# Editing a minibinder against a Nitrobacteraceae lysozyme

The starting design is a 63-residue minibinder that lays two helices against a lysozyme from Nitrobacteraceae, or possibly one domain of it.

Target: MIKSLVNALRRPGNAKKAAAGAGGLSAAGLALAIAMFMHWEGVSYVAKQLPFDPPGVITVCGGITNHDWPWLKAGMKFTPEECREAVAQLVPRYAEKVRACVPSFETMPPHRQAAITSFVINLGPGRVCNSSIGPDLEAGRIRQACDAMRKYVYANGKYLKGLDNRRNDPIWGERAWCLRED

Starting design: MKFKTYEEAVEALVERQLNRPKEFKSDEEREEFAEEFLDALLKPKPDLEALNKLTEEFFGDEE

Modelled complex:
């Protein structure tokens, strides 16, 4: 339920607050991750099947799917507030999945945290945890890990320019933010 | 400059955090700015006036 999700974010004081740490994101990291999410995912207020998604995947609020919310159905409507708050909860949840397999994630600079989180929101945590990317990040091979993002430009075996732009754009691309020095 | 849309405020955040992190006096100030920005953005009605006030408070009146 969206209201329950929003309330969890608004009330950080609880038995689980000490364990969460916003998925290992700093406040700057979280803000940047939300900004990158808004840039690439856009904001859609009506749940629907997107043209290039797998059959049966329903998407709303720029990237929330019926995998995140099993009750989500096509045609359901959300307010801008509901979407912003849902995204703010989604981002830390995916960051935590990265931290679980890349412990050094929480000490990375904010821009790198944002890039990796955006990457796993789009492609799933396994794309970091079950590839060379996770071990390379943990070993400090940052350039090698970030450069490996370049090739993930396919959906259902088909090259998509939108995915290429998300990975490889020199200004807003996930690789570019991943590589930046502070 | 005062932001007229949330997109403008978000772009300004990205510019500061990504391209000009050294303009914050400390890592603590950088994080405090981000926390207050998020609080204003995520209110039931995003508070554009608060976002503008926050930016002025941390960086002075800009352009």
């Amino acid at each position: 339920m969206i209201k329950s999700l929003v309330n969890a974010l608004r009330r950080p004081g609880n038995a689980k607050k000490a364990a969460a740490g916003a998925g290992g994101l700093s406040a700057a990291g979280l803000a940047l991750a939300i900004a990158m999410f808004m840039h690439w995912e856009g904001v859609s207020y009506v749940a629907k099947q997107l043209p290039f998604d797998p059959p049966g995947v329903i998407t709303v609020c720029g990237g929330i799917t019926n995998h995140d919310w099993p009750w989500l159905k096509a045609g359901m409507k959300f307010t801008p507030e509901e979407c912003r708050e849902a995204v703010a909860q989604l981002v830390p949840r995916y960051a935590e999945k990265v931290r679980a397999c890349v412990p050094s994630f929480e000490t990375m600079p904010p821009h790198r945290q944002a890039a990796i989180t955006s990457f796993v929101i789009n492609l799933g945590p396994g794309r970091v945890c079950n590839s060379s990317i996770g071990p390379d990040l943990e070993a400090g091979r940052i350039r090698q890990a970030c450069d490996a993002m370049r090739k993930y430009v396919y959906a259902n075996g088909k090259y998509l320019k939108g995915l290429d732009n998300r990975r490889n754009d020199p200004i807003w691309g996930e690789r570019a933010w991943c590589l930046r020095e502070d | 400059m005062k932001f007229k849309t949330y997109e403008e405020a978000v772009e300004a955040l990205v510019e500061r955090q990504l391209n000009r992190p050294k303009e914050f006096k400390s890592d603590e100030e950088r994080e405090e700015f981000a926390e207050e920005f998020l609080d204003a953005l995520l209110k039931p009605k995003p508070d554009l006036e608060a976002l503008n006030k926050l930016t002025e408070e941390f960086f002075g009146d800009e352009e």

The binder's first helix meets target residues including Leu32, Met38, Trp172, Trp177 and Arg180. Its second covers target Ala27, Ala28, Leu30 and Ala31 and reaches Arg84. All structures and binding effects here are computed rather than measured. Each mutant is made from, and compared with, the best design so far, called the baseline.

## 1. L13I

Is the L13I mutant predicted to bind more strongly than the baseline?

Result: No, about equally. In binder helix 1, leucine and its isomer isoleucine both touch target Ala31, which may explain the tie. Leu13 stays.

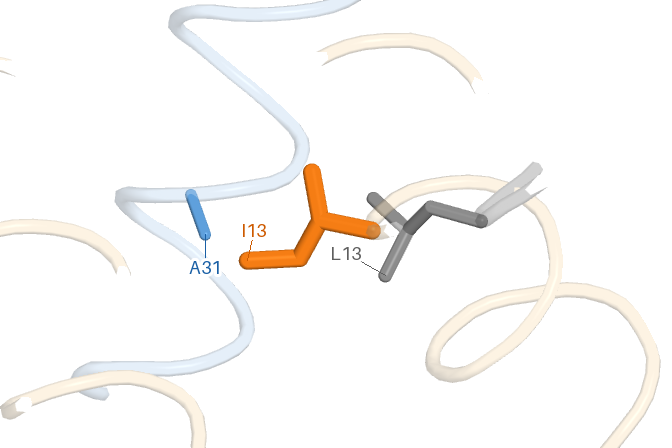
L13I beside target Ala31, with the old side chain gray, the new one orange and target residues blue. Only one of the repeated predictions is pictured each time, with dashes for its possible hydrogen bonds; the discussion ignores those that don't recur across predictions.

## 2. V14T/Q17M

What does V14T/Q17M do to the predicted strength of the complex?

Result: It strengthens it greatly. In binder helix 1, Thr14 keeps valine's contacts with target Trp172 and Trp177 but trades Leu32 for Ala35. Binder Gln17 touches only target Leu32, whereas Met17 adds Ala28 and Ala31. Binder Glu11 also gains a hydrogen bond to target His39. Flexible, nonpolar methionine plausibly suits this hydrophobic patch, though neither edit is tested alone. Both enter the baseline.

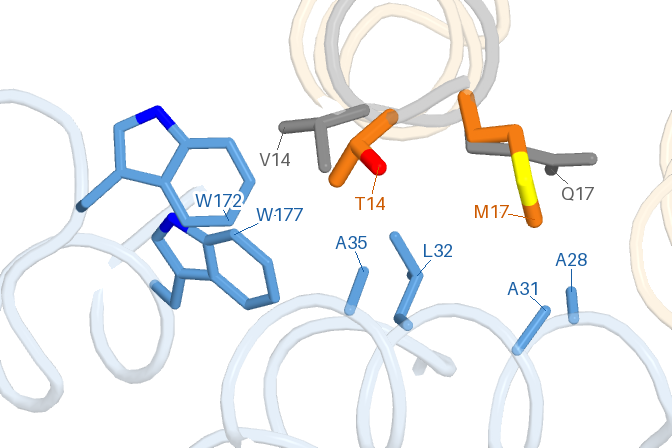
V14T/Q17M with target Ala28, Ala31, Leu32, Ala35, Trp172 and Trp177.

## 3. K43A

My budget only covers mutants predicted to improve binding. Does K43A qualify?

Result: It qualifies; predicted binding goes up. Binder loop residue Lys43 only grazes target Arg10 and Glu81, while Ala43 makes a backbone hydrogen bond to target Arg84. Removing a positive charge near these arginines may let the loop settle. Binder Glu11 loses its bond to target His39, but K43A is carried forward.

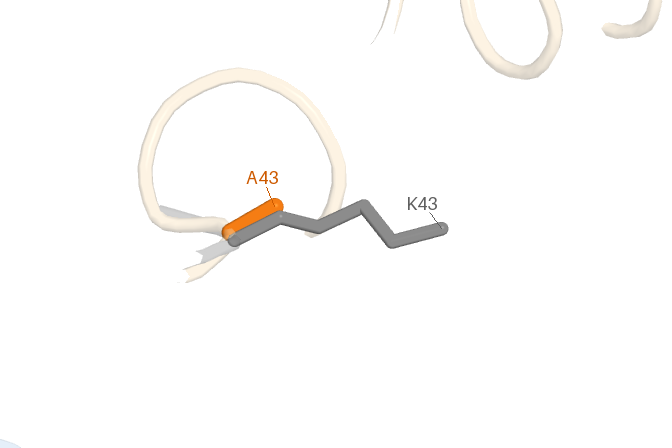
K43A, with the old binder laid onto the new pose.

## 4. E31D/L41I

Is E31D/L41I expected to hold the target more firmly than the baseline does?

Result: Yes, more firmly. In binder helix 2, the shorter Asp31 keeps a hydrogen bond to the backbone of target Ala28 but gives up those to Ser26 and Ala27. Where binder Leu41 makes only glancing contact, Ile41 rests against target Ile34 and Met38 and forms a backbone hydrogen bond to Arg84. Closer nonpolar packing may outweigh the lost bonds, but the edits cannot be credited separately. Both are kept.

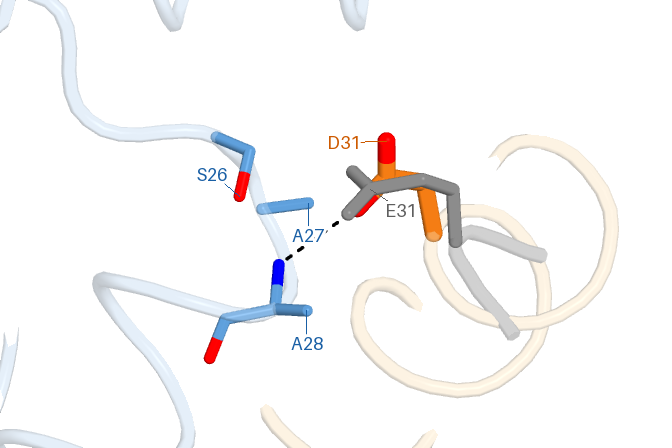
E31D with target Ser26, Ala27 and Ala28.

## 5. E35D/K45M

Is E35D/K45M predicted to be a stronger binder than the baseline?

Result: No, far weaker, with no reliable placement on the target. In the baseline, Glu35 of helix 2 touches target Leu9, and binder loop residue Lys45 brushes target Glu81. Shortening one and neutralizing the other could cost both interactions, though such modest contacts hardly explain the drop. Neither edit is kept.

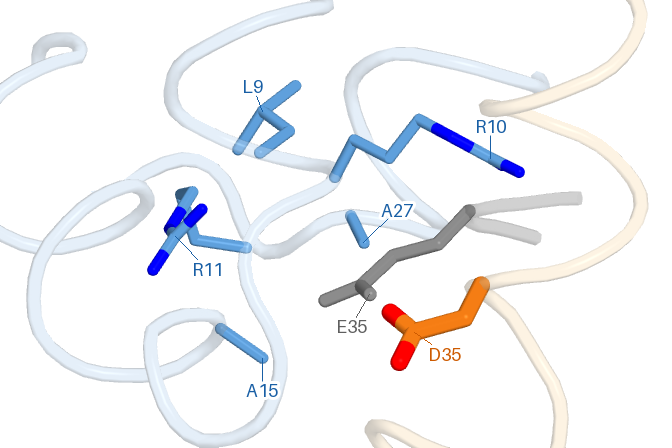
E35D laid onto the earlier pose, near target Leu9, Arg10 and Arg11.

## 6. R30Q/P44E

What does R30Q/P44E do to the modelled strength of the complex?

Result: Nothing notable. In binder helix 2, Gln30 still touches target Ala28 but loses arginine's contact with Pro110 and salt bridge to Asp182. In the binder loop, Pro44 skims target Glu81, whereas Glu44 reaches target Arg10. These changes may cancel or may each matter little. The baseline stands.

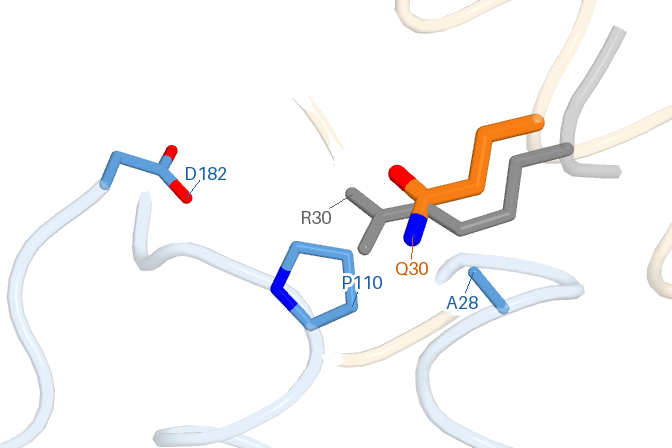
R30Q with target Ala28, Pro110 and Asp182.

## 7. E11A

If only predicted gains in binding are worth paying for, does E11A qualify?

Result: It doesn't; predicted binding is flat. In this baseline, Glu11 of helix 1 again hydrogen-bonds to target His39 and leans on Trp172. Alanine keeps only a faint contact with the tryptophan, suggesting those interactions add little. Glu11 stays.

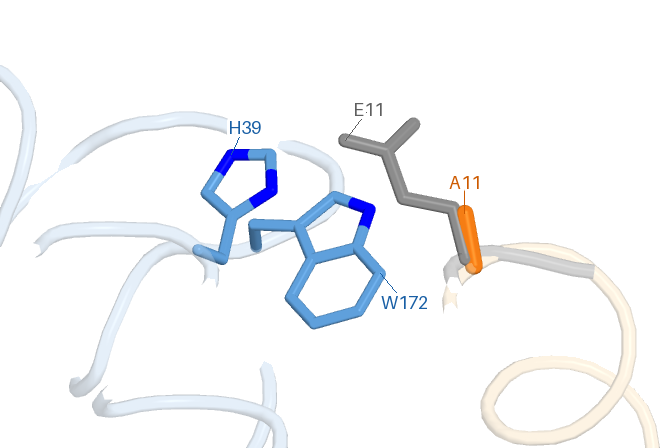
E11A with target His39 and Trp172.

## 8. L38F

Does L38F leave the target more firmly bound in the prediction?

Result: No, far less firmly, and no dependable pose emerges. Leu38 of binder helix 2 lies against target Leu30 and Ala31. A rigid aromatic ring probably needs more room than this close approach allows. Leu38 stays.

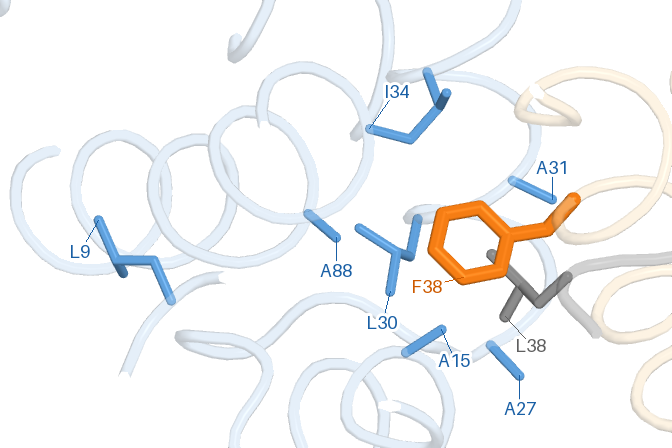
L38F with target residues including Leu30, Ala31 and Ile34.

## 9. D27A/I41N

Is D27A/I41N computed to bind more strongly than the baseline?

Result: No, much more weakly, and its placement is uncertain. Both edits lie in binder helix 2. Removing Asp27 should relieve repulsion from target Asp182, but Asn41 puts a polar amide where isoleucine meets target Ile34 and Met38. That mismatch is the likelier cause, though it is not isolated. Both edits are dropped.

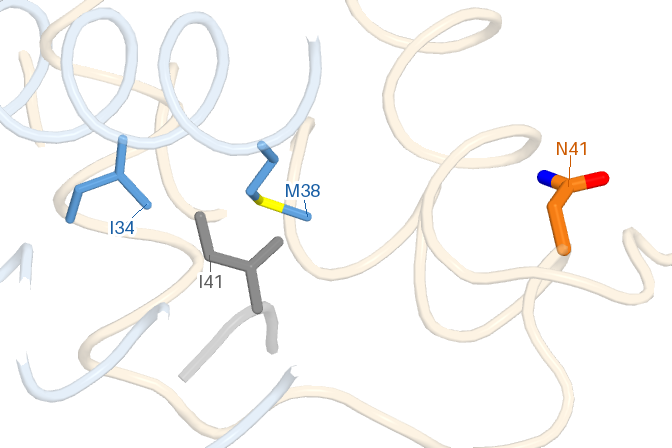
I41N laid onto the earlier pose, beside target Ile34 and Met38.

## 10. M17Q/P21A

How does M17Q/P21A change the predicted strength of the complex?

Result: It weakens it sharply, leaving no trustworthy pose. Binder Met17 covers target Ala31 and Leu32, while Pro21, in the following binder loop, touches target Asp182. Lost nonpolar contact and a looser loop may both contribute. The starting design docks with Gln17, so glutamine alone may not explain this. The baseline is unchanged.

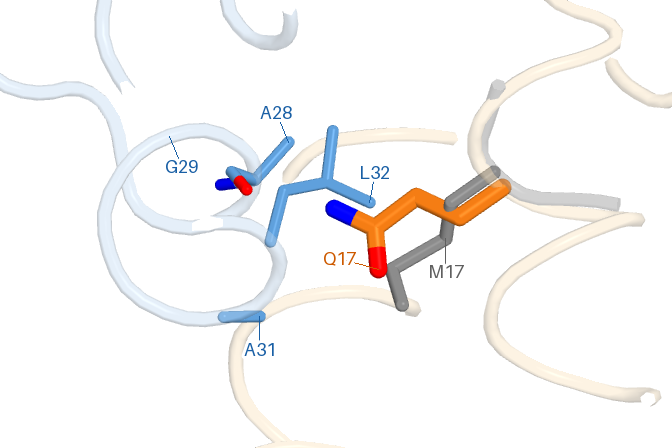
M17Q laid onto the earlier pose, near target Ala28, Gly29, Ala31 and Leu32.

## 11. L18E

I can only afford mutants expected to bind better. Does L18E qualify?

Result: It doesn't; predicted binding falls steeply, with no clear docking position. Leu18 of binder helix 1 nestles against target Leu32, Trp177 and Arg180. Burying a charge there probably costs more than pairing with the arginine could repay. Leu18 stays.

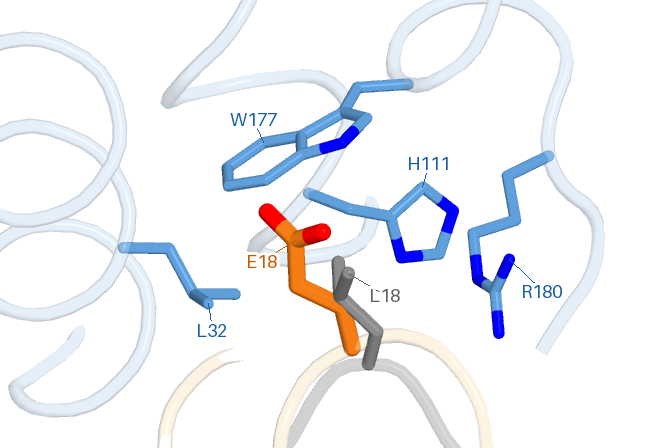
L18E laid onto the earlier pose, among target Leu32, His111, Trp177 and Arg180.

## 12. A34F

Is A34F predicted to grip the target more firmly than the baseline?

Result: No, far less firmly, and the complex has no reliable arrangement. Ala34 of binder helix 2 faces target Ala27 and Ala28. Small side chains let helices approach closely, and phenylalanine likely wedges them apart. Ala34 stays.

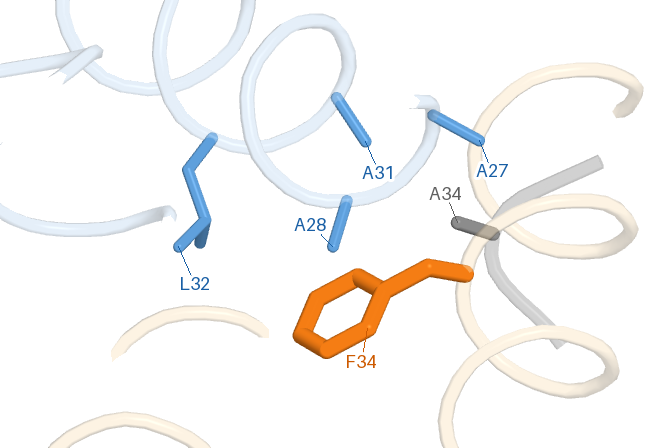
A34F with target Ala27, Ala28, Ala31 and Leu32.

## 13. D31M/P46Y

Is D31M/P46Y expected to be a stronger binder than the baseline?

Result: No, far weaker, with its pose unresolved. Binder Asp31 hydrogen-bonds to the backbone of target Ala28, near a helix start, a role methionine fills poorly. Binder Pro46 touches target Glu81, and tyrosine adds bulk while freeing the loop backbone. Either edit could be responsible, and neither is kept.

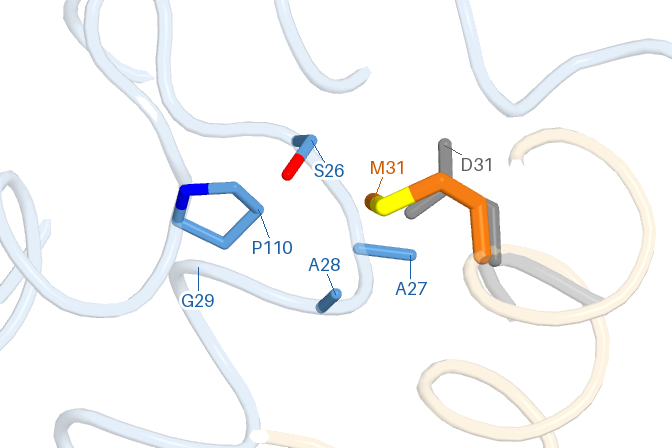
D31M laid onto the earlier pose, near target Ser26, Ala27 and Ala28.

## 14. T14Y

What does T14Y do to the computed strength of the complex?

Result: It weakens it greatly, and no convincing pose remains. Binder Thr14 fits against target Ala35, Trp172 and Trp177. Similarly sized valine also docks here, so tyrosine's bulk is the probable problem. Thr14 stays.

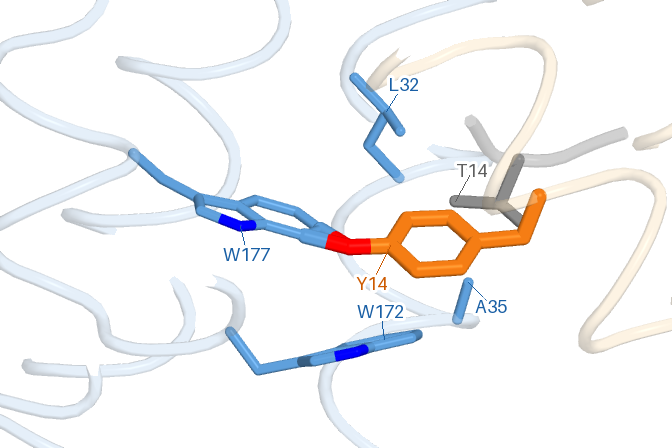
T14Y with target Leu32, Ala35, Trp172 and Trp177.

## 15. R30M

On a budget reserved for predicted improvements, does R30M qualify?

Result: It doesn't; predicted binding is about level. Binder Met30 keeps target Ala28 but loses Pro110 and the Asp182 salt bridge. Binder Arg20 picks up both, which may compensate, although the R30Q/P44E tie also suggests the bridge is dispensable. Arg30 stays.

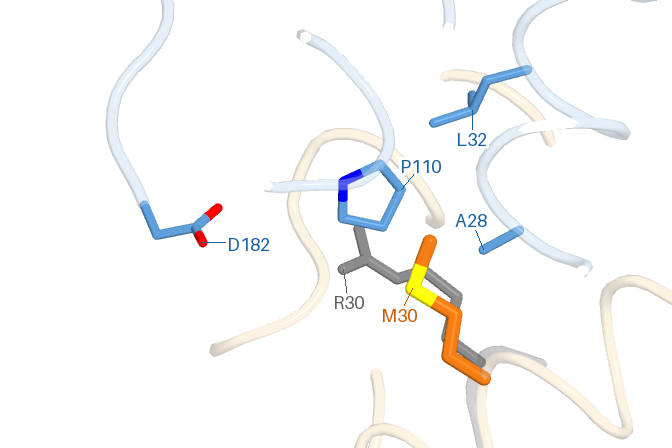
R30M with target Ala28, Leu32, Pro110 and Asp182.

## The overall best and what the target wants

The best design is mutant 4, carrying V14T/Q17M/E31D/L41I/K43A. It is predicted to bind far better than the start, with a confidently modelled interface.

Final design: MKFKTYEEAVEALTERMLNRPKEFKSDEERDEFAEEFLDAILAPKPDLEALNKLTEEFFGDEE

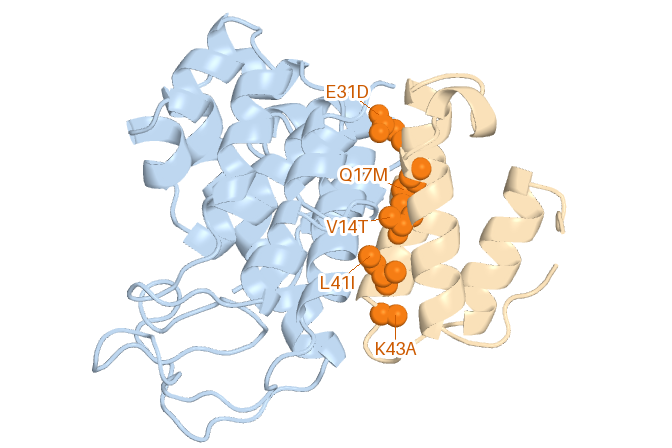
The final complex, with the target pale blue, the binder pale orange and side chains that differ from the start as orange spheres.

The predictions favor a closely fitted, largely nonpolar interface. On binder helix 1, that means compact Thr14 beside the target's tryptophans, with hydrophobic Met17 and Leu18 over target Leu32. On helix 2, it means tiny Ala34 opposite target Ala27 and Ala28, and aliphatic Leu38 and Ile41 along target Leu30, Ala31, Ile34 and Met38.

At the edges, they favor a hydrogen-bond acceptor at binder position 31 and alanine over lysine at 43, with backbone hydrogen bonds to target Arg84. The preferences at binder positions 17, 31 and 41 rest on paired edits and are less certain. Binder positions 11, 13, 30 and 44 tolerate the substitutions tried.

The predictions most clearly disfavor aromatic bulk at binder positions 14, 34 and 38 and a negative charge at 18. Polar amides at 17 and 41, and the E35D/K45M and D31M/P46Y pairs, also look best avoided.